# Substitutions in a minibinder against a PD-(D/E)XK nuclease domain-containing protein

The target is a PD-(D/E)XK nuclease domain-containing protein from Cyanobacteriota.

Target sequence: MNQGGRAVISGNVLEKTVETILQVHGYTEICRDLPKKRRRDWLLYSHEPPKRYSKQVYIGSGIYGTAIYVDFYVFNSVSIPDGLIVECKWQQAGGSVDEKLPYLNLNIQTCYPSPTVVLIDGEGMKKGAINWLTRQVDCNPNLLAVHNLTHFMIWANNHL

Starting binder sequence: MSEDEELTEEEIEALLILVKAAIMVRSFGPSEEEIEKLVKEQGGGYTFEEVYEKLKERLKRRKKSEALLELLEMVREEYEEGLEEQ

A model of the two together, with the target as the first chain:
């Protein structure tokens, strides 16, 4: 029985794919050896290298007072000096990630310190939930874009 | 100067097909036949192995390809391990 192992393994592939896309565009992981709660300050105030990112970065508390760790926090001293957050959501089946998209949107709007791209993919994700979140881009200035994995790769060619 | 070139549309499409197949086999556990049917539908009639080998050869020609080749090998390994668990 591999239920927990399958979920972890699937998440690892998605995260590695996004990380590889960042590396293809010249970004270097920093702060890997720092506690998750110290990574944001180092990203913000390091100036080397100019293209840098960290994973699992603490950004403070959400609307319920619980800690928020974002999947990727990306900086480019020239084009993204104030940071870009990338959140990755993947649901193949039997999950509840799509039920939490309104919570994510509110946290992005009120608690996230930088513009945020949400990467959403997986056959188990309800189209209505994706469509609803995509419409929030128009009224949530901190929600920069909603992409599936294909559109994220294309978007990265043009923006990262 | 970038250390790597942009991914082409063909490279993106091939990588997406392989990544999604590897995630599907680890997440759902469908049969190899069912997954290969989906791969062929998305990839113009090619199998997972054919898409993998073509993309691998293309990536080897890039100026800097180490990170992409590491990802590709992880994806192949996850796919094969997922099929073995069935």
């Amino acid at each position: 029985m591999n239920q927990g192992g399958r979920a972890v393994i699937s998440g690892n592939v998605l995260e590695k794919t996004v990380e590889t896309i960042l590396q293809v565009h010249g970004y270097t992981e920093i702060c890997r050896d720092l506690p998750k709660k110290r990574r944001r300050d180092w990203l913000l105030y390091s100036h080397e290298p100019p293209k840098r990112y960290s994973k699992q970065v603490y950004i403070g508390s959400g609307i319920y007072g619980t800690a928020i760790y974002v999947d990727f926090y990306v900086f480019n001293s020239v084009s993204i000096p104030d940071g870009l957050i990338v959140e990755c959501k993947w649901q193949q089946a039997g999950g509840s990630v799509d039920e939490k998209l309104p919570y994510l949107n509110l946290n992005i709007q009120t608690c996230y310190p930088s513009p945020t791209v949400v990467l959403i993919d997986g056959e188990g994700m309800k189209k209505g939930a994706i469509n609803w979140l995509t419409r929030q881009v128009d009224c949530n200035p901190n929600l920069l874009a909603v992409h599936n994995l294909t559109h994220f790769m294309i978007w990265a060619n043009n923006h990262l | 100067m970038s250390e790597d070139e942009e991914l082409t549309e063909e490279e993106i499409e091939a990588l997406l097909i392989l990544v999604k197949a590897a995630i599907m086999v680890r997440s759902f556990g469908p049969s190899e036949e069912e997954i290969e049917k989906l791969v062929k539908e998305q990839g113009g009639g090619y199998t997972f192995e054919e898409v993998y080998e073509k993309l691998k050869e293309r990536l080897k020609r890039r100026k800097k390809s180490e990170a992409l080749l590491e990802l590709l090998e992880m994806v192949r390994e996850e796919y094969e391990e997922g099929l073995e668990e069935q």

All structures and binding outcomes described here are computed, and none has been measured experimentally.

## Glu78 to Leu

The prediction for Glu78 to Leu is a large loss in affinity against the starting design, which serves as the reference. In binder helix 4, Glu78 rests against target Val13. Leucine might seem a natural partner for valine, but the variant cannot be placed reliably on the target. This position may need a polar side chain.

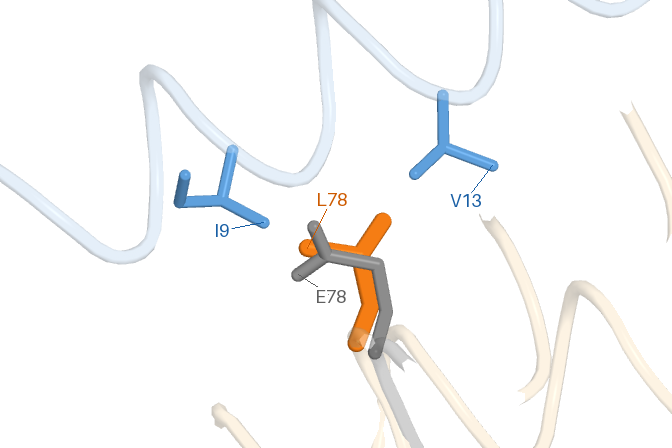
Binder Glu78 (gray) to Leu (orange), with target Ile9 and Val13 in blue. Throughout, dashed lines are the polar contacts of just the one model drawn; the description keeps to bonds found in a majority of the models.

## Gly29 to Ala

By the model's reckoning, the Gly29 to Ala variant is a much weaker binder than the reference. This loop glycine has no persistent target contact, yet alanine leaves the binding arrangement uncertain. Contacts do not explain the loss; the loop may require backbone angles that only glycine readily adopts.

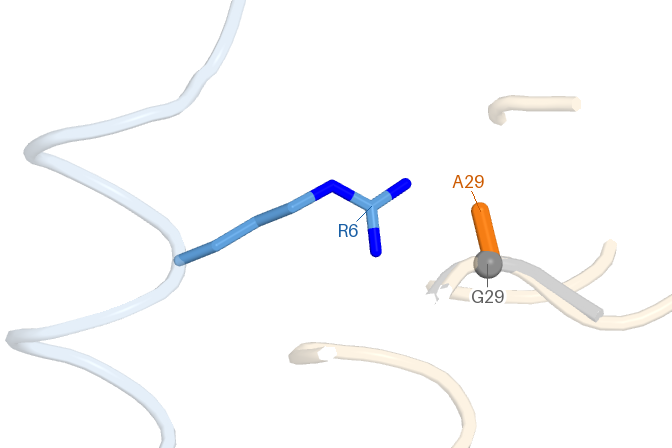
Binder Gly29 to Ala, superimposed on the earlier design's pose, with target Arg6.

## Met24 to Glu

Given Met24 to Glu, the variant is expected to far surpass the reference in binding, and it becomes the new reference. Met24, in binder helix 1, only grazes target Gln92. Glutamate lies against target Trp90 and Glu123 and hydrogen-bonds to Trp90 and the Glu123 backbone. These bonds plausibly anchor the helix despite the nearby negative charge.

Binder Val19 also gains contact with target Leu149, while binder Ile23 reaches target Leu14 and forms a backbone hydrogen bond to Gln92. Binder Leu15 loses contact with target Met153.

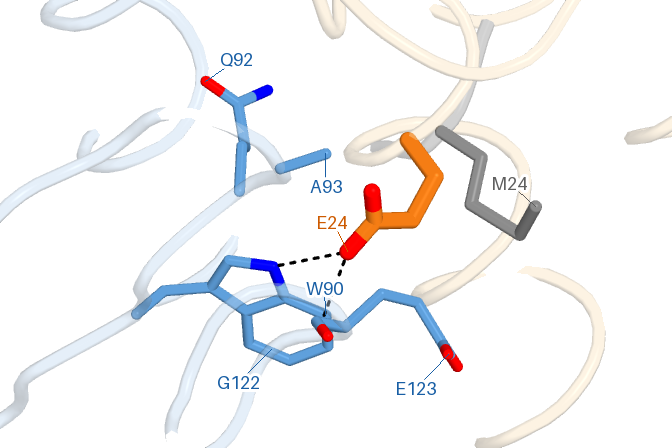
Binder Met24 to Glu, with target Trp90, Gln92 and Glu123.

## Met74 to Tyr

If Met74 to Tyr is applied, binding is predicted to go down, so methionine stays. From binder helix 4, Met74 touches target Asn12, Val13 and Lys16; tyrosine keeps only the last two. Although contacts appear elsewhere, binder Glu24 loses its hydrogen bond to target Trp90, and binder Ile23 its bond to Gln92. The rigid ring may fit less easily than flexible methionine, disturbing helix 1 indirectly.

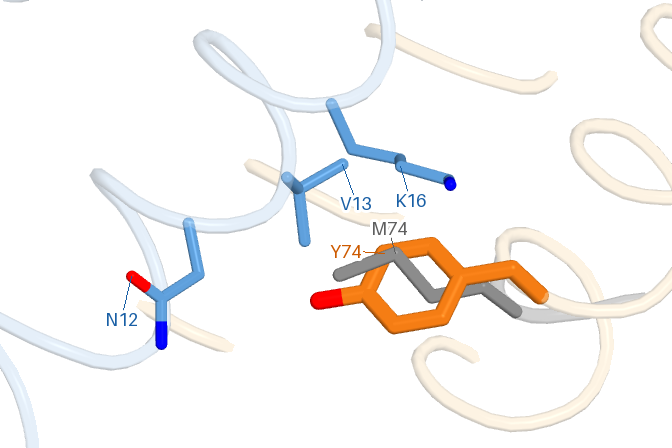
Binder Met74 to Tyr, with target Asn12, Val13 and Lys16.

## Ser27 to Glu

As for Ser27 to Glu, the binder ends up with much worse computed binding, and the reference stands. This loop position trades contact with target Gln92 for Trp90. The salt bridge from binder Lys20 to target Asp121 disappears, and binder Glu24 sits close to the like charge of target Glu123. In this arrangement, the added acid may crowd an already negative region.

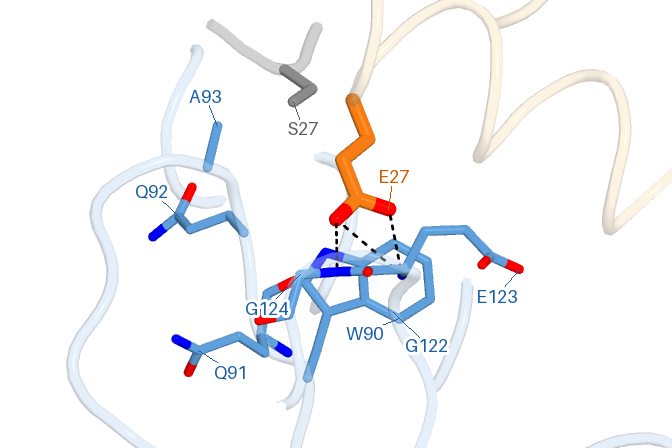
Binder Ser27 to Glu, with target Trp90, Gln92, Ala93 and Glu123.

## Glu24 to Gln

The prediction for Glu24 to Gln is a large loss in affinity, so glutamate is retained. Glutamine only brushes target Glu123, losing the hydrogen bonds to its backbone and to Trp90. Binder Lys20 also comes away from Trp90. Since glutamate and glutamine are similar in size, the site appears to favor the carboxylate, whose two oxygens both accept hydrogen bonds.

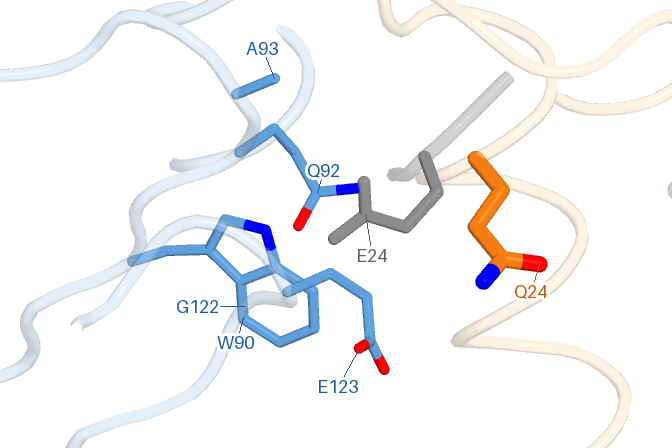
Binder Glu24 to Gln, with target Trp90, Gln92 and Glu123.

## Leu16 to Thr

By the model's reckoning, the Leu16 to Thr variant binds more strongly than the reference and replaces it, carrying Glu24 forward. In binder helix 1, threonine preserves leucine's contact with target Leu149 and adds a hydrogen bond to Thr150. Its methyl and hydroxyl groups probably suit this partly polar patch. Binder Leu15 also regains target Met153, and binder Lys20 forms a salt bridge with target Glu123.

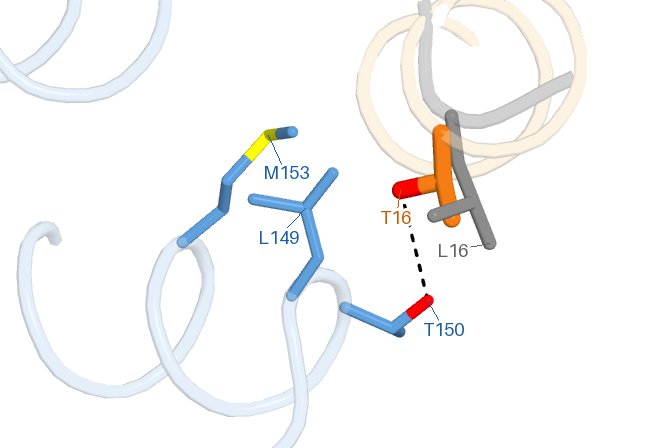
Binder Leu16 to Thr, with target Leu149, Thr150 and Met153.

## Glu81 to Lys

Given Glu81 to Lys, the variant is expected to roughly equal the reference in binding and is not adopted. Neither side chain at this helix 4 position holds a lasting target contact, which probably explains why charge reversal matters little.

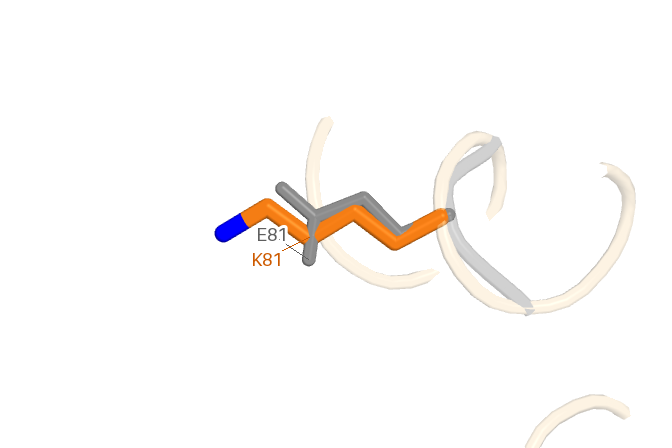
Binder Glu81 to Lys, with no target residue near enough to show.

## Glu5 to Ile

If Glu5 to Ile is applied, predicted binding stays flat, and Glu5 remains. In the binder's N-terminal loop, glutamate skims target Val24, while isoleucine skims Val24 and His25. Such glancing contact probably buries too little surface to reward a hydrophobic residue.

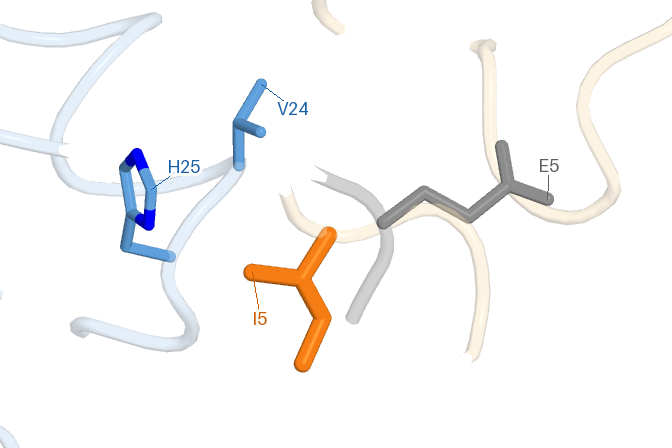
Binder Glu5 to Ile, with target Val24 and His25.

## Ser27 to Glu with Thr16 present

As for Ser27 to Glu in the current reference, modeled binding ends up about the same, and serine is kept. Both residues touch target Gln92 and hydrogen-bond to the Ala93 backbone. Glu27 adds hydrogen bonds to target Ser10 and, through its own backbone, Arg6, perhaps offset by binder Ile23 and Glu24 losing contact with Gln92. The contrast with the earlier large loss suggests that this substitution's effect depends on the surrounding design.

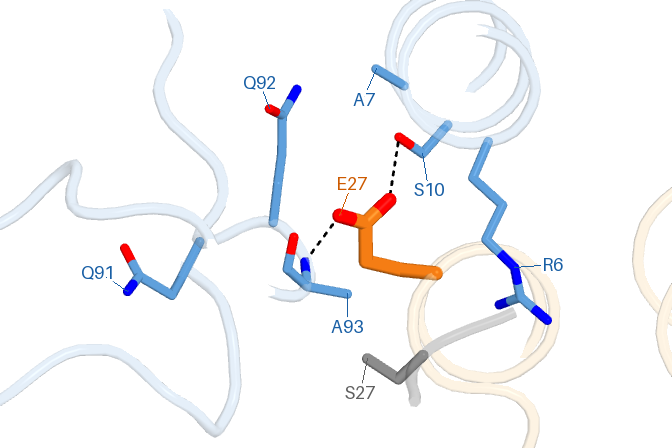
Binder Ser27 to Glu, with target Arg6, Ser10, Gln92 and Ala93.

## Asp4 to Ser

The prediction for Asp4 to Ser is no real difference in affinity, leaving the reference unchanged. Asp4, in the binder's N-terminal loop, hydrogen-bonds to the backbone of target Gly26, whereas serine merely grazes Val24. That peripheral bond apparently contributes little.

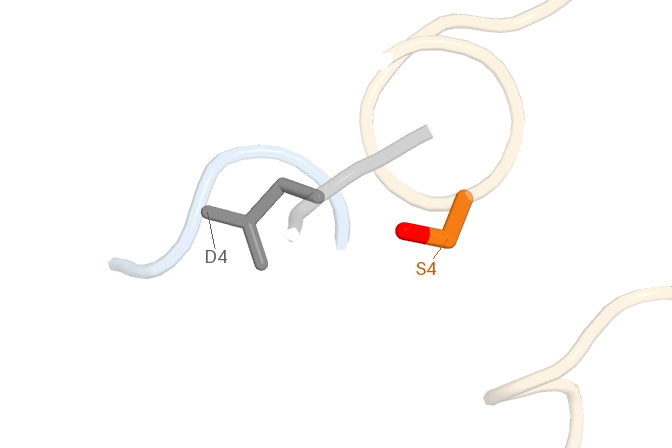
Binder Asp4 to Ser, with the old binder superimposed on the new pose and no target residue near enough to show.

## Leu38 to Lys

By the model's reckoning, the Leu38 to Lys variant binds about as well as the reference and is not carried forward. In binder helix 2, leucine's contact with target Glu123 becomes a salt bridge. Binder Lys20, however, loses its own bridge to Glu123, so one ion pair may simply replace another.

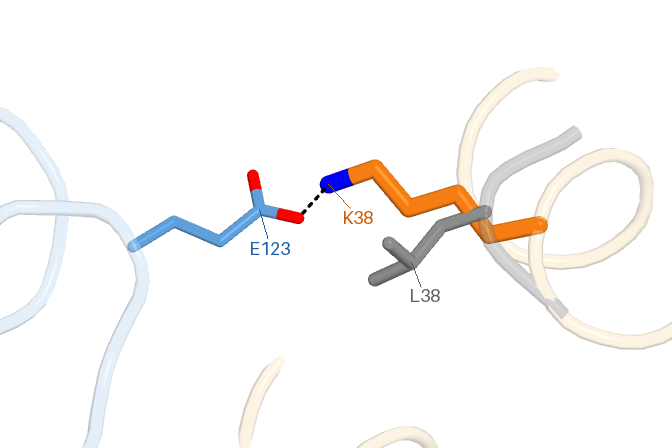
Binder Leu38 to Lys, with target Glu123.

## Glu6 to Lys

Given Glu6 to Lys, the variant is expected to roughly match the reference in binding, so Glu6 stays. Both residues at this loop position lean on target Asn157, and binder Leu7 gains contact with target Met153. The Asn157 contact seems indifferent to charge.

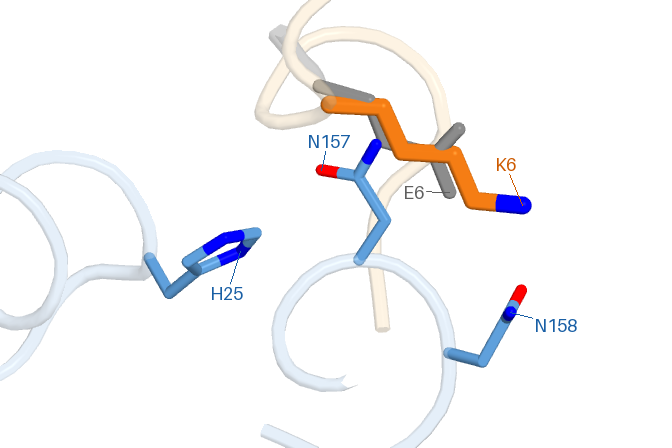
Binder Glu6 to Lys, with target His25, Asn157 and Asn158.

## Leu38 to Asn

If Leu38 to Asn is applied, computed binding holds level, and the reference is retained. Asparagine scarcely reaches target Glu123, against which leucine rests, and binder Lys20 again loses its bridge to that residue. With no replacement bridge here, neither interaction appears essential.

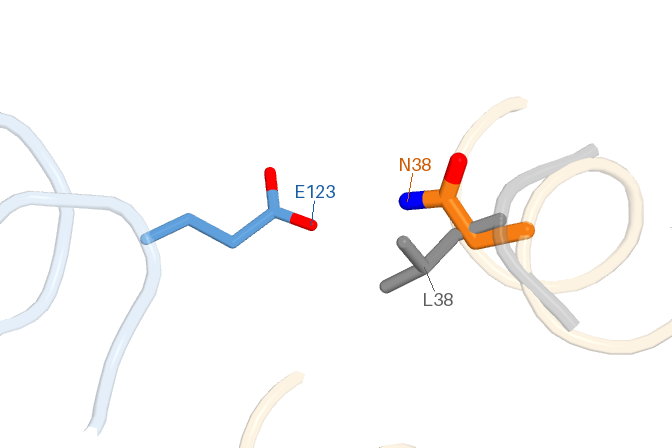
Binder Leu38 to Asn, with target Glu123.

## Glu78 to Asn

As for Glu78 to Asn, the binder is predicted to bind about as well as before, and Glu78 is kept. Glutamate touches target Ile9 and Val13 in the reference, while the shorter asparagine touches only Val13. Together with the leucine result, this suggests that polarity matters more than charge, although the two variants derive from different references.

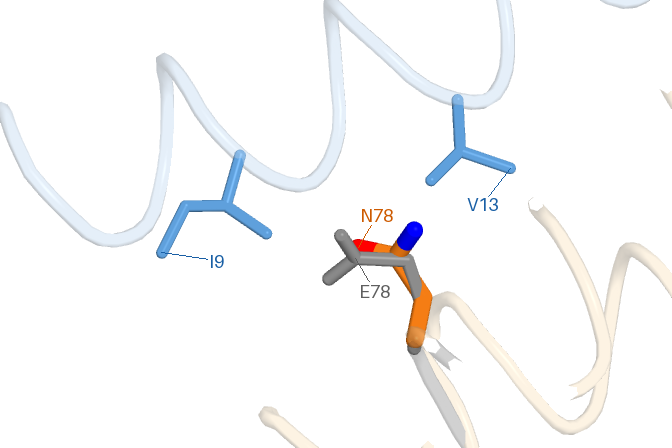
Binder Glu78 to Asn, with target Ile9 and Val13.

## Leu7 to Ser

The prediction for Leu7 to Ser is a large loss in affinity, so leucine stays. The backbone of this loop leucine hydrogen-bonds to target Asn157, whereas serine makes no stable contact. The binder shifts on the target, separating binder Glu6 from Asn157 and binder Ile23 from Gln92. Serine has the same backbone groups, so the leucine side chain probably helps position the loop.

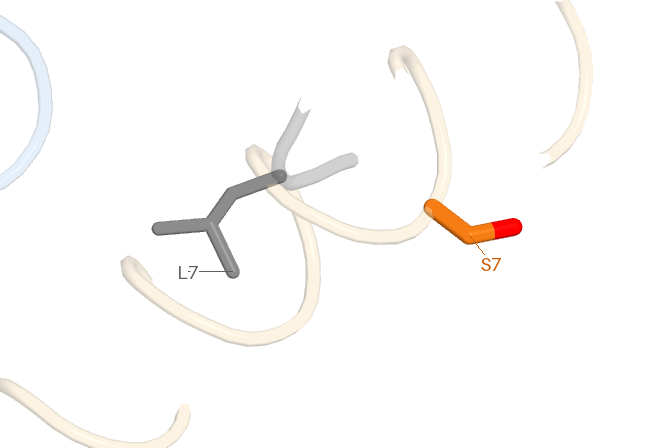
Binder Leu7 to Ser, with the old binder superimposed on the new pose and no target residue near enough to show.

## Met24 to Glu with Leu16 to Thr

The best design combines Met24 to Glu and Leu16 to Thr. Its interface is modeled with confidence, and its predicted binding is far better than that of the starting design.

Final binder sequence: MSEDEELTEEEIEALTILVKAAIEVRSFGPSEEEIEKLVKEQGGGYTFEEVYEKLKERLKRRKKSEALLELLEMVREEYEEGLEEQ

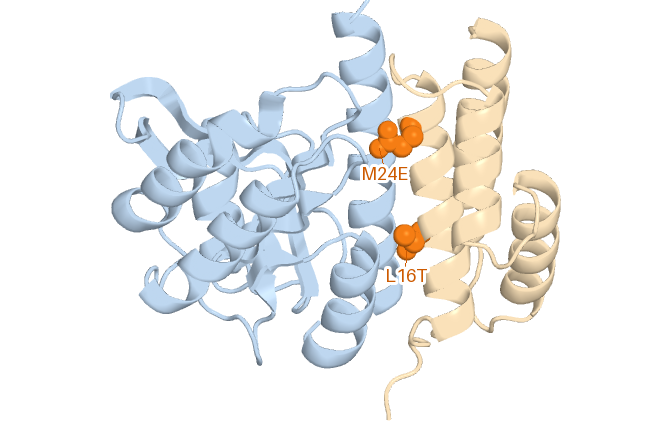
The final complex, with the target pale blue, the binder pale orange, and binder Thr16 and Glu24 as orange spheres.

The predictions favor a binder whose helix 1 combines nonpolar packing with well-placed hydrogen bonds. Position 24 prefers glutamate, directed at target Trp90 and the Glu123 backbone, and position 16 prefers threonine beside target Leu149 and Thr150. Binder Ile12, Leu15, Val19 and Ile23 supply packing, as do Leu68 and Leu71 in helix 4, though none of these is varied here.

The models also favor leucine at binder position 7, glycine at 29, methionine over tyrosine at 74, and a polar residue at 78. Positions 4, 5, 6, 38 and 81 tolerate the substitutions tried without benefit. The choices to avoid are serine at 7, methionine or glutamine at 24, alanine at 29, tyrosine at 74 and leucine at 78. Glutamate at 27 is predicted to be neutral at best and very costly in one background.